User: Which surface of the target, a chorismate mutase domain-containing protein from Mycoplasmatota, does this antibody Fv cover?

Target: MQEIAQLRQSIDEIDKELQRLFIARMETVRSIADVKIAHDLSVYDRERELQVIAANLSRIAGSPYADYYKTFLETVMLLSKEYQKSIVRSAL

Starting design: VH: EVQLQQSGAELVRPGASVKLSCKASGYTFTRYYMHWVKQTPVHGLEWIGAIDPEDGDPVYNQKFKGKATLTADISSTTAYMELRSLTSEDSAVYFCISTIFSEMSAYWGQGTTLTVSS VL: DIVMTQSPSSLAVSAGEKVTLSCKSSQSLLLSNSKRNLLAWYQQKPGLSPTLLIYWASTRASGVPDRFTGSGSGTDFTLTITSVQAEDLAVYYCKQSLNSQTFGGGTKLEIK

Co-folded model of the target and the binder:
Amino acid sequence: MQEIAQLRQSIDEIDKELQRLFIARMETVRSIADVKIAHDLSVYDRERELQVIAANLSRIAGSPYADYYKTFLETVMLLSKEYQKSIVRSAL
Amino acid sequence: EVQLQQSGAELVRPGASVKLSCKASGYTFTRYYMHWVKQTPVHGLEWIGAIDPEDGDPVYNQKFKGKATLTADISSTTAYMELRSLTSEDSAVYFCISTIFSEMSAYWGQGTTLTVSS
Amino acid sequence: DIVMTQSPSSLAVSAGEKVTLSCKSSQSLLLSNSKRNLLAWYQQKPGLSPTLLIYWASTRASGVPDRFTGSGSGTDFTLTITSVQAEDLAVYYCKQSLNSQTFGGGTKLEIK
């Protein structure tokens, strides 16, 4: 019973760091969108997206969590693209 | 070599619709917005709208909402603009444009002359 | 909408002279994160499609001669042509791309 409570506290601390990093990532995504506006670029770059996925998965090759992380990364990238699209579209 | 090849001149009657095309080659069609512009002697250059060819999402100048419809076909690397309910006010030269900053250039199609005559 | 105002509407000069064309926007064109002004200049020679001369207010497009210089920031922009040549006969347009796209009314340049 108390072991689960201590592990949940550890997860709570990890979640605080995940939140901080997610916000930092989204602020960087905002800056990327501004560059795309300046260059009249589509939000979408399929070749780059595949490169990012491959690079991230190679760093954790052999982890039992690799497939879970791939789904997480794809979700984060989807949210990034949606946020960028809203910014780029409003500037058109 | 980057090229935007537009469809030929159109002579149409008022009330009809017309669909203009812009064939892109020499660059990655889905990486850049395709813009459309109207030119008349009276109003000069007017931006009609743009389309993201990857997802087919158009954005329109408010003046042209309901008049113009922008689409794109990835497989043929061709953008389209349909103009509906044509009037003499729609007589103009229409251009498609893509700006490709990796080449430090903007590419304009050669223009399509539309004449709406009764 | 961002209104773009060009002046003069037309002018005529002799070959070799310097010309200065003005373009003013109703709002700042400075994109804060990139520090770029989203202002372009186009040249349209008679019977032809426009061609890009200057983008980001001061960057010359590929193949554009050094006699074309873009300057300005925020709301006030200038295209300068030093030593005008006969081939520079054209209408010159400015365009903003910060919010939608808006062209100026153009400046017609004639060579005496």

Model: It covers the helix around Asp34, the loop from Asp40 to Asp45, and the C-terminal stretch from Lys85 to Leu92. Numbering is sequential along each chain; binder residues are marked VH or VL, and the rest are the target's. Every structure and outcome here is computed, not measured.

User: VH Arg31 makes a salt bridge with Asp45 and a backbone hydrogen bond with Ser42, while VH His35 hydrogen-bonds to Asp40. What do VH Arg31Val and VH His35Val do together?

Model: They are predicted to destabilize the complex greatly, leaving no reliable binding pose. Valine cannot pair with either aspartate, though the blame cannot be divided between the mutations.

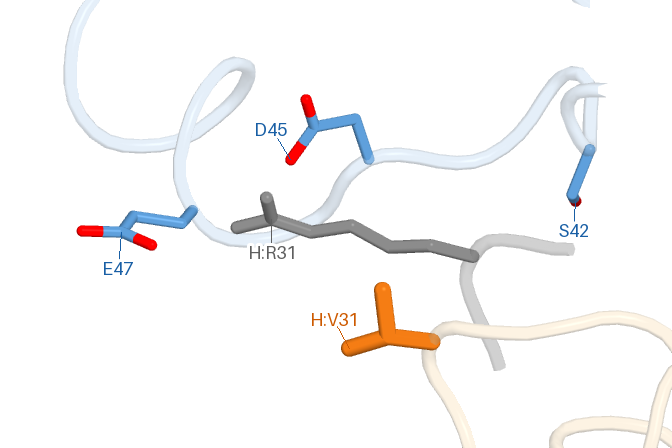
VH Arg31Val laid onto the earlier pose near Ser42, Asp45 and Glu47, with the old side chain gray, the new one orange and target residues blue. Dashes in these pictures mark polar contacts in a single prediction; the text goes by what most predictions agree on, which may be fewer bonds.

User: What about VL Asn33Gly with VL Gln101Trp? The asparagine hydrogen-bonds to Asp34; the glutamine has no steady contact.

Model: This variant is predicted to stabilize the complex and becomes the best design so far. The glycine only grazes Asp34, the tryptophan brushes Asp40, and VL Ser100 loses its backbone-to-backbone bond with Leu92. These contacts explain little, and neither mutation can be credited alone.

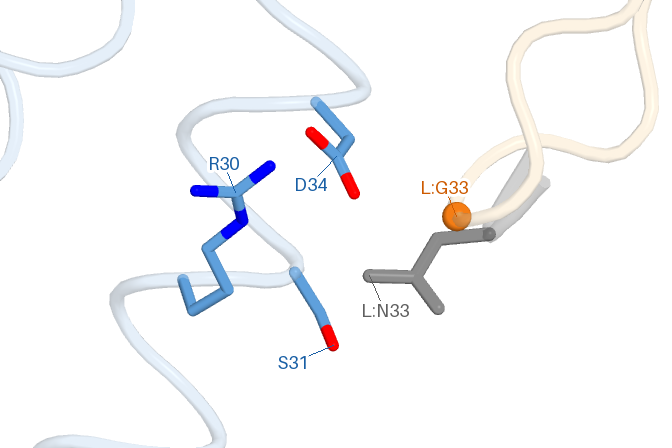
VL Asn33Gly beside Arg30, Ser31 and Asp34.

User: VH Arg31 now also bonds to the backbone of Ser42 and Tyr44, and VL Leu38 rests against Ala38. How does VH Arg31Ile with VL Leu38Phe fare?

Model: Strong destabilization is predicted, with no dependable pose. Isoleucine gives up arginine's polar contacts, and phenylalanine may crowd Ala38; either could be responsible.

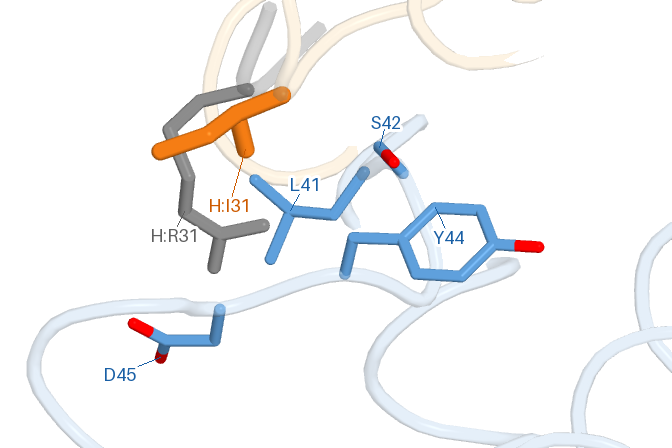
VH Arg31Ile laid onto the earlier pose near Ser42, Tyr44 and Asp45.

User: VL Trp56 lies against Ala38 and His39 and hydrogen-bonds to the Ala38 backbone. What happens with VL Trp56Leu?

Model: It is predicted to destabilize the complex severely, and its placement becomes uncertain. Leucine stays hydrophobic but lacks the broad ring and its NH donor, which probably both matter here.

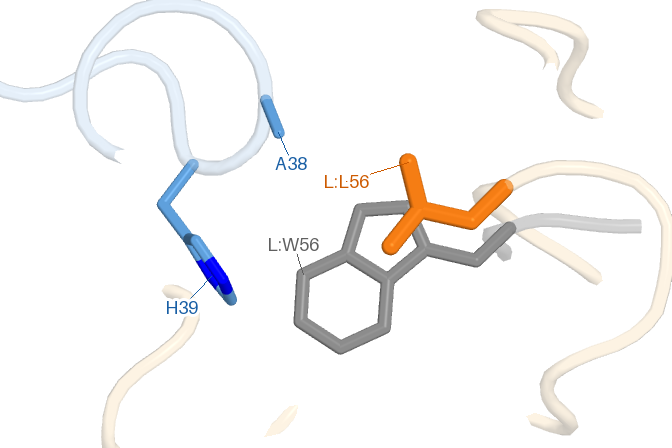
VL Trp56Leu beside Ala38 and His39.

User: And VH Thr99Glu with VH Ser102Ala? The threonine just reaches His39, and the serine has no lasting contact.

Model: The prediction is a much less stable complex, without a trustworthy pose. Glutamate may bring an unwelcome negative charge near Asp40, although the alanine could contribute too.

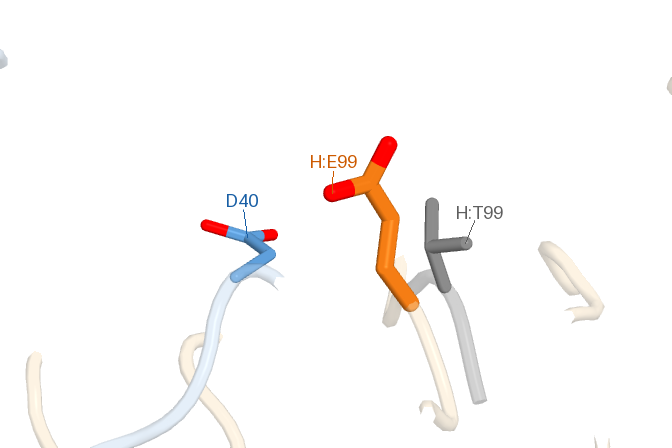
VH Thr99Glu laid onto the earlier pose near Asp40.

User: What does VH Arg31Tyr do alone, replacing the arginine that engages Ser42, Tyr44 and Asp45?

Model: It is predicted to destabilize the complex sharply. No reliable pose emerges, suggesting that a large ring with a hydroxyl cannot replace a flexible, positive side chain beside Asp45.

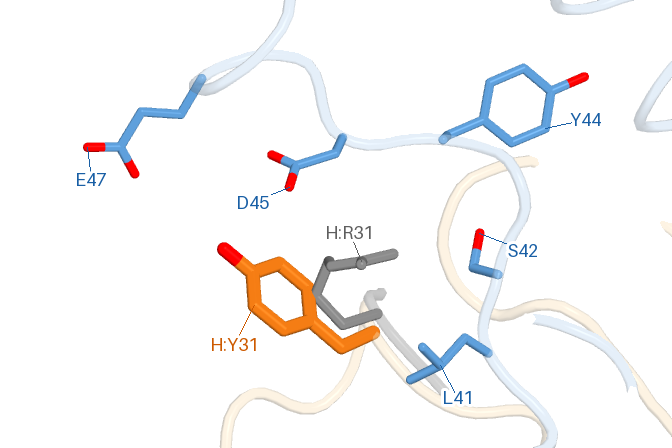
VH Arg31Tyr near Ser42, Tyr44, Asp45 and Glu47.

User: VL Ser34 lightly touches Asp34 and Ala38. What about VL Ser34Ala?

Model: The complex is predicted to be destabilized. Alanine keeps those faint contacts and also grazes Val35, while VH Tyr33 loses its backbone hydrogen bond with Asp40. That loss may reflect a small shift of the binder, but the local contacts offer no clear cause.

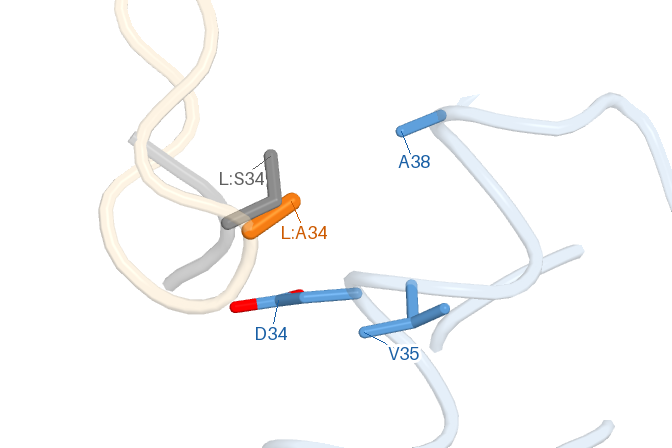
VL Ser34Ala beside Asp34, Val35 and Ala38.

User: How about VH Arg31Ala with VL Ser100Gly? The arginine holds the loop at Ser42, Tyr44 and Asp45; the serine bonds to the backbone of Ala91 and Leu92.

Model: The pair is predicted to destabilize the complex. Alanine retains only the backbone bond to Ser42, and glycine makes backbone bonds with Ala91 and Leu92. VH Tyr33 also loses its Asp40 backbone bond and its Ser42 contact. The missing salt bridge is a plausible cause, though this variant does not isolate it.

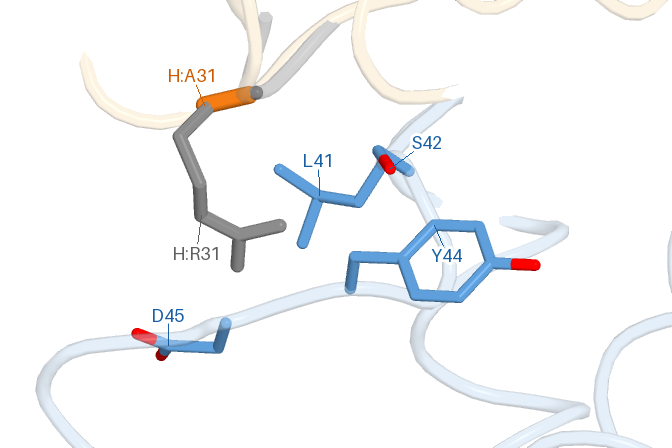
VH Arg31Ala near Ser42, Tyr44 and Asp45.

User: VL Gly33 sits at the edge of Asp34. What does VL Gly33Phe do?

Model: A less stable complex is predicted, and its pose is uncertain. The ring may be too bulky beside this helix, or the binder's loop may benefit from glycine's flexibility.

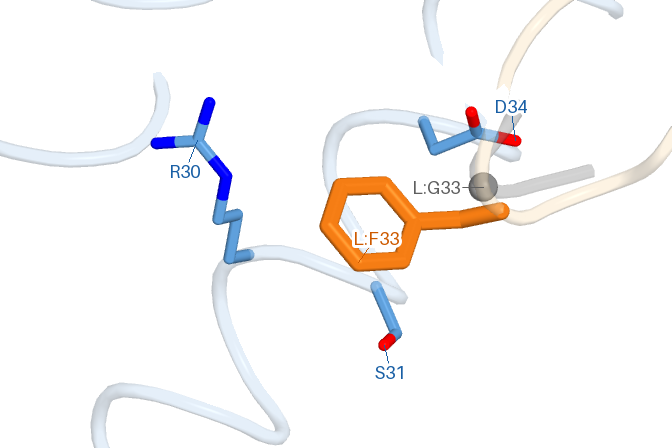
VL Gly33Phe near Arg30, Ser31 and Asp34.

User: VH Glu54 leans on Tyr44, and VL Ser34 still skims Asp34 and Ala38. What if VH Glu54Tyr accompanies VL Ser34Ala?

Model: Together they are predicted to stabilize the complex, and both carry forward in the best design so far. The tyrosine lies against Tyr44, and the alanine now settles against Asp34 and Val35. Since the alanine alone was unfavorable, the tyrosine probably drives the gain, perhaps through ring-to-ring contact, though the mutations may cooperate.

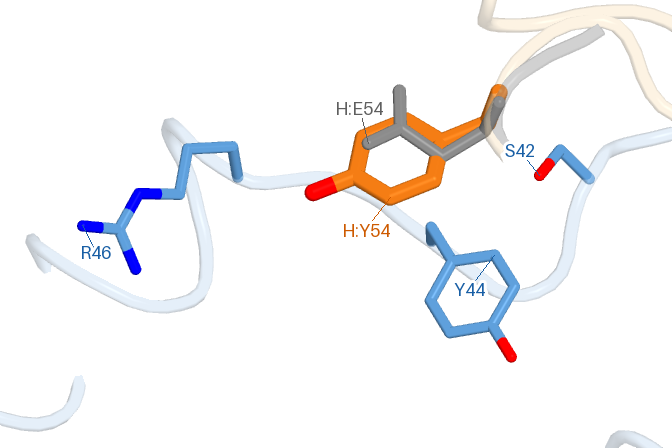
VH Glu54Tyr near Ser42, Tyr44 and Arg46.

User: What about VH Ala50Trp with VL Trp56Ser? The alanine grazes Leu92, and the tryptophan covers Ala38 and His39, bonding to the former's backbone.

Model: This is predicted to destabilize the complex heavily, with no convincing pose. Losing the VL ring probably hurts, as it did with leucine, and the new VH tryptophan may also crowd Leu92.

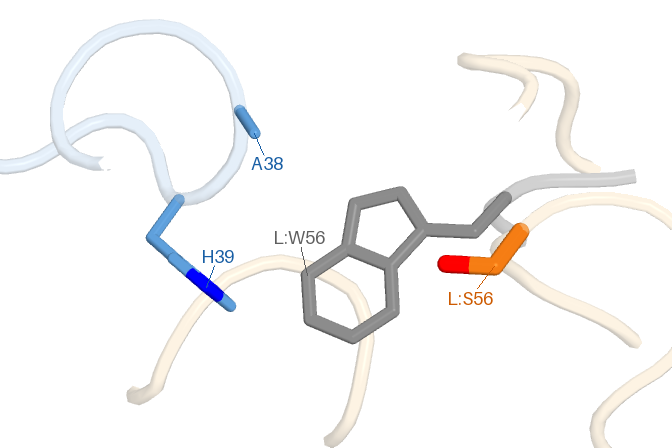
VL Trp56Ser beside Ala38 and His39.

User: VH Val59 nestles against Arg89 and Leu92. How does VH Val59Asp fare?

Model: A large loss of stability is predicted, and the binder has no dependable placement. Although Arg89 is positive, this spot probably needs a nonpolar group against Leu92 and the arginine's hydrocarbon stem.

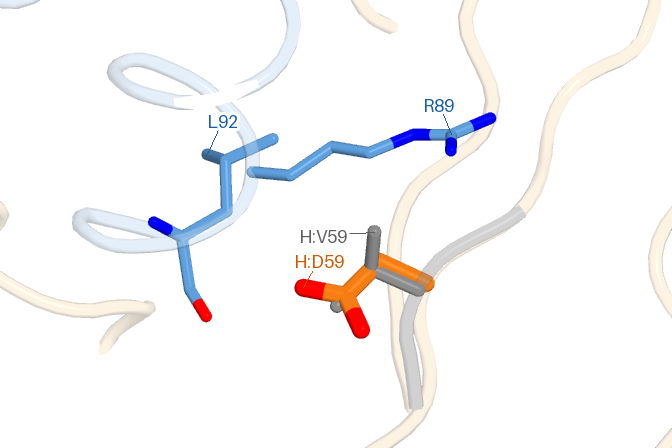
VH Val59Asp beside Arg89 and Leu92.

User: In the best design so far, VH Thr99 hydrogen-bonds to Asp40. What does VH Thr99Asn do?

Model: It is predicted to stabilize the complex and is carried forward. Asparagine keeps the hydrogen bond and fits more closely against Asp40. Its amide probably reaches the carboxylate well, without the repulsion expected from glutamate.

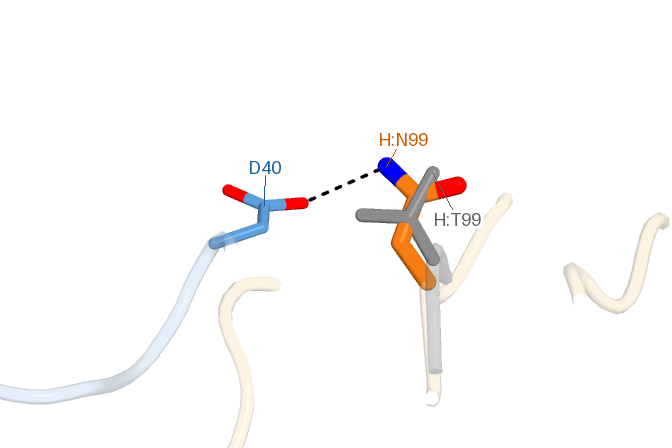
VH Thr99Asn beside Asp40.

User: And VH Glu103Arg with VL Ser100Gly? The glutamate has no steady contact, while the serine bonds to Ala91 and Leu92.

Model: Predicted stability is essentially unchanged, so neither is kept. Arginine finds no steady partner either, and glycine keeps the Ala91 backbone bond but loses the bond to Leu92. The serine's hydroxyl seems to contribute little.

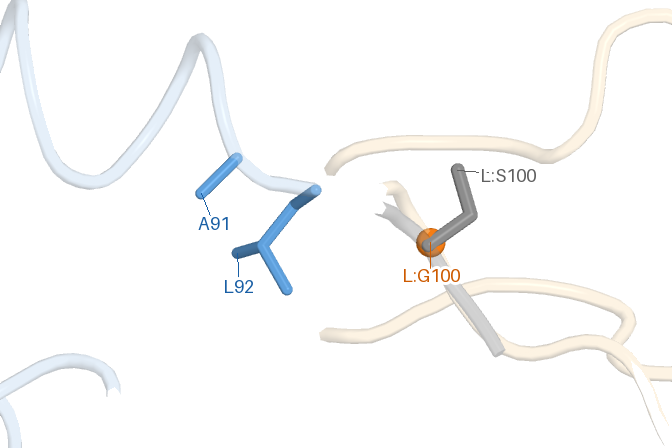
VL Ser100Gly beside Ala91 and Leu92.

User: VL Asn99 brushes Ser90, Ala91 and Leu92. What about VL Asn99Lys with VL Ser100Gly, which again removes the serine bonded to Ala91 and Leu92?

Model: The complex is predicted to be about as stable as before, and the best design so far stands. Lysine only grazes Ala91, while glycine retains its backbone bond there. This edge appears tolerant of side-chain changes.

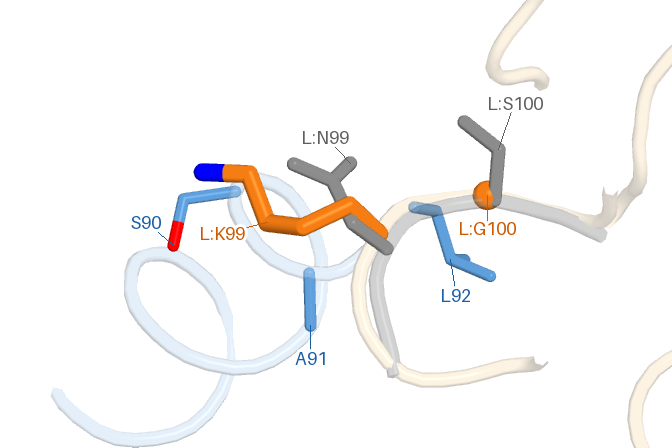
VL Ser100Gly and VL Asn99Lys near Ser90, Ala91 and Leu92.

User: Which design is best overall?

Model: The one combining VH Glu54Tyr, VH Thr99Asn, VL Asn33Gly, VL Ser34Ala and VL Gln101Trp. It is predicted to form a far more stable complex than the starting design, with a confidently modelled interface.

Final design: VH: EVQLQQSGAELVRPGASVKLSCKASGYTFTRYYMHWVKQTPVHGLEWIGAIDPYDGDPVYNQKFKGKATLTADISSTTAYMELRSLTSEDSAVYFCISNIFSEMSAYWGQGTTLTVSS VL: DIVMTQSPSSLAVSAGEKVTLSCKSSQSLLLSGAKRNLLAWYQQKPGLSPTLLIYWASTRASGVPDRFTGSGSGTDFTLTITSVQAEDLAVYYCKQSLNSWTFGGGTKLEIK

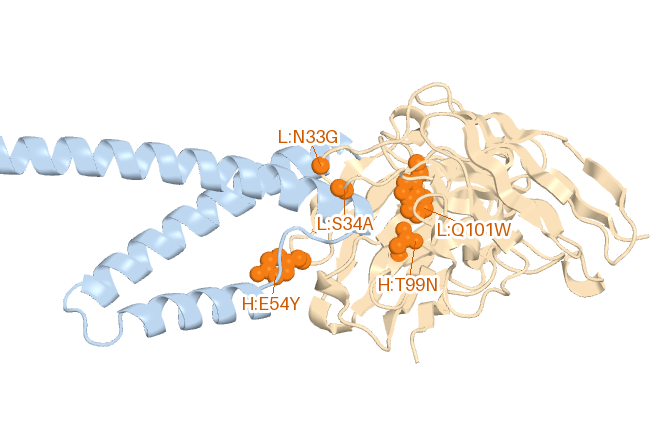
The whole final complex, with the target pale blue, the binder pale orange and side chains that differ from the start as orange spheres.

User: What does this target want from a binder?

Model: The predictions favor arginine at VH 31 for Asp45 and the nearby backbone, tryptophan at VL 56 over Ala38 and His39, and nonpolar valine at VH 59 against Arg89 and Leu92. Asp40 suits hydrogen-bond donors such as VH His35 and VH Asn99. Tyr44 appears to welcome a ring at VH 54, and the helix around Asp34 a small residue at VL 33.

The modelled interface also includes VH Tyr33 against the loop and Leu92, and VH Asp52, VH Asp55 and VH Asp57 around Lys85 and Arg89, though no variant tests them. The predictions argue against removing the VH 31 charge, shrinking VL Trp56, adding bulk at VL 33, or placing an acid at VH 59 or, less certainly, VH 99.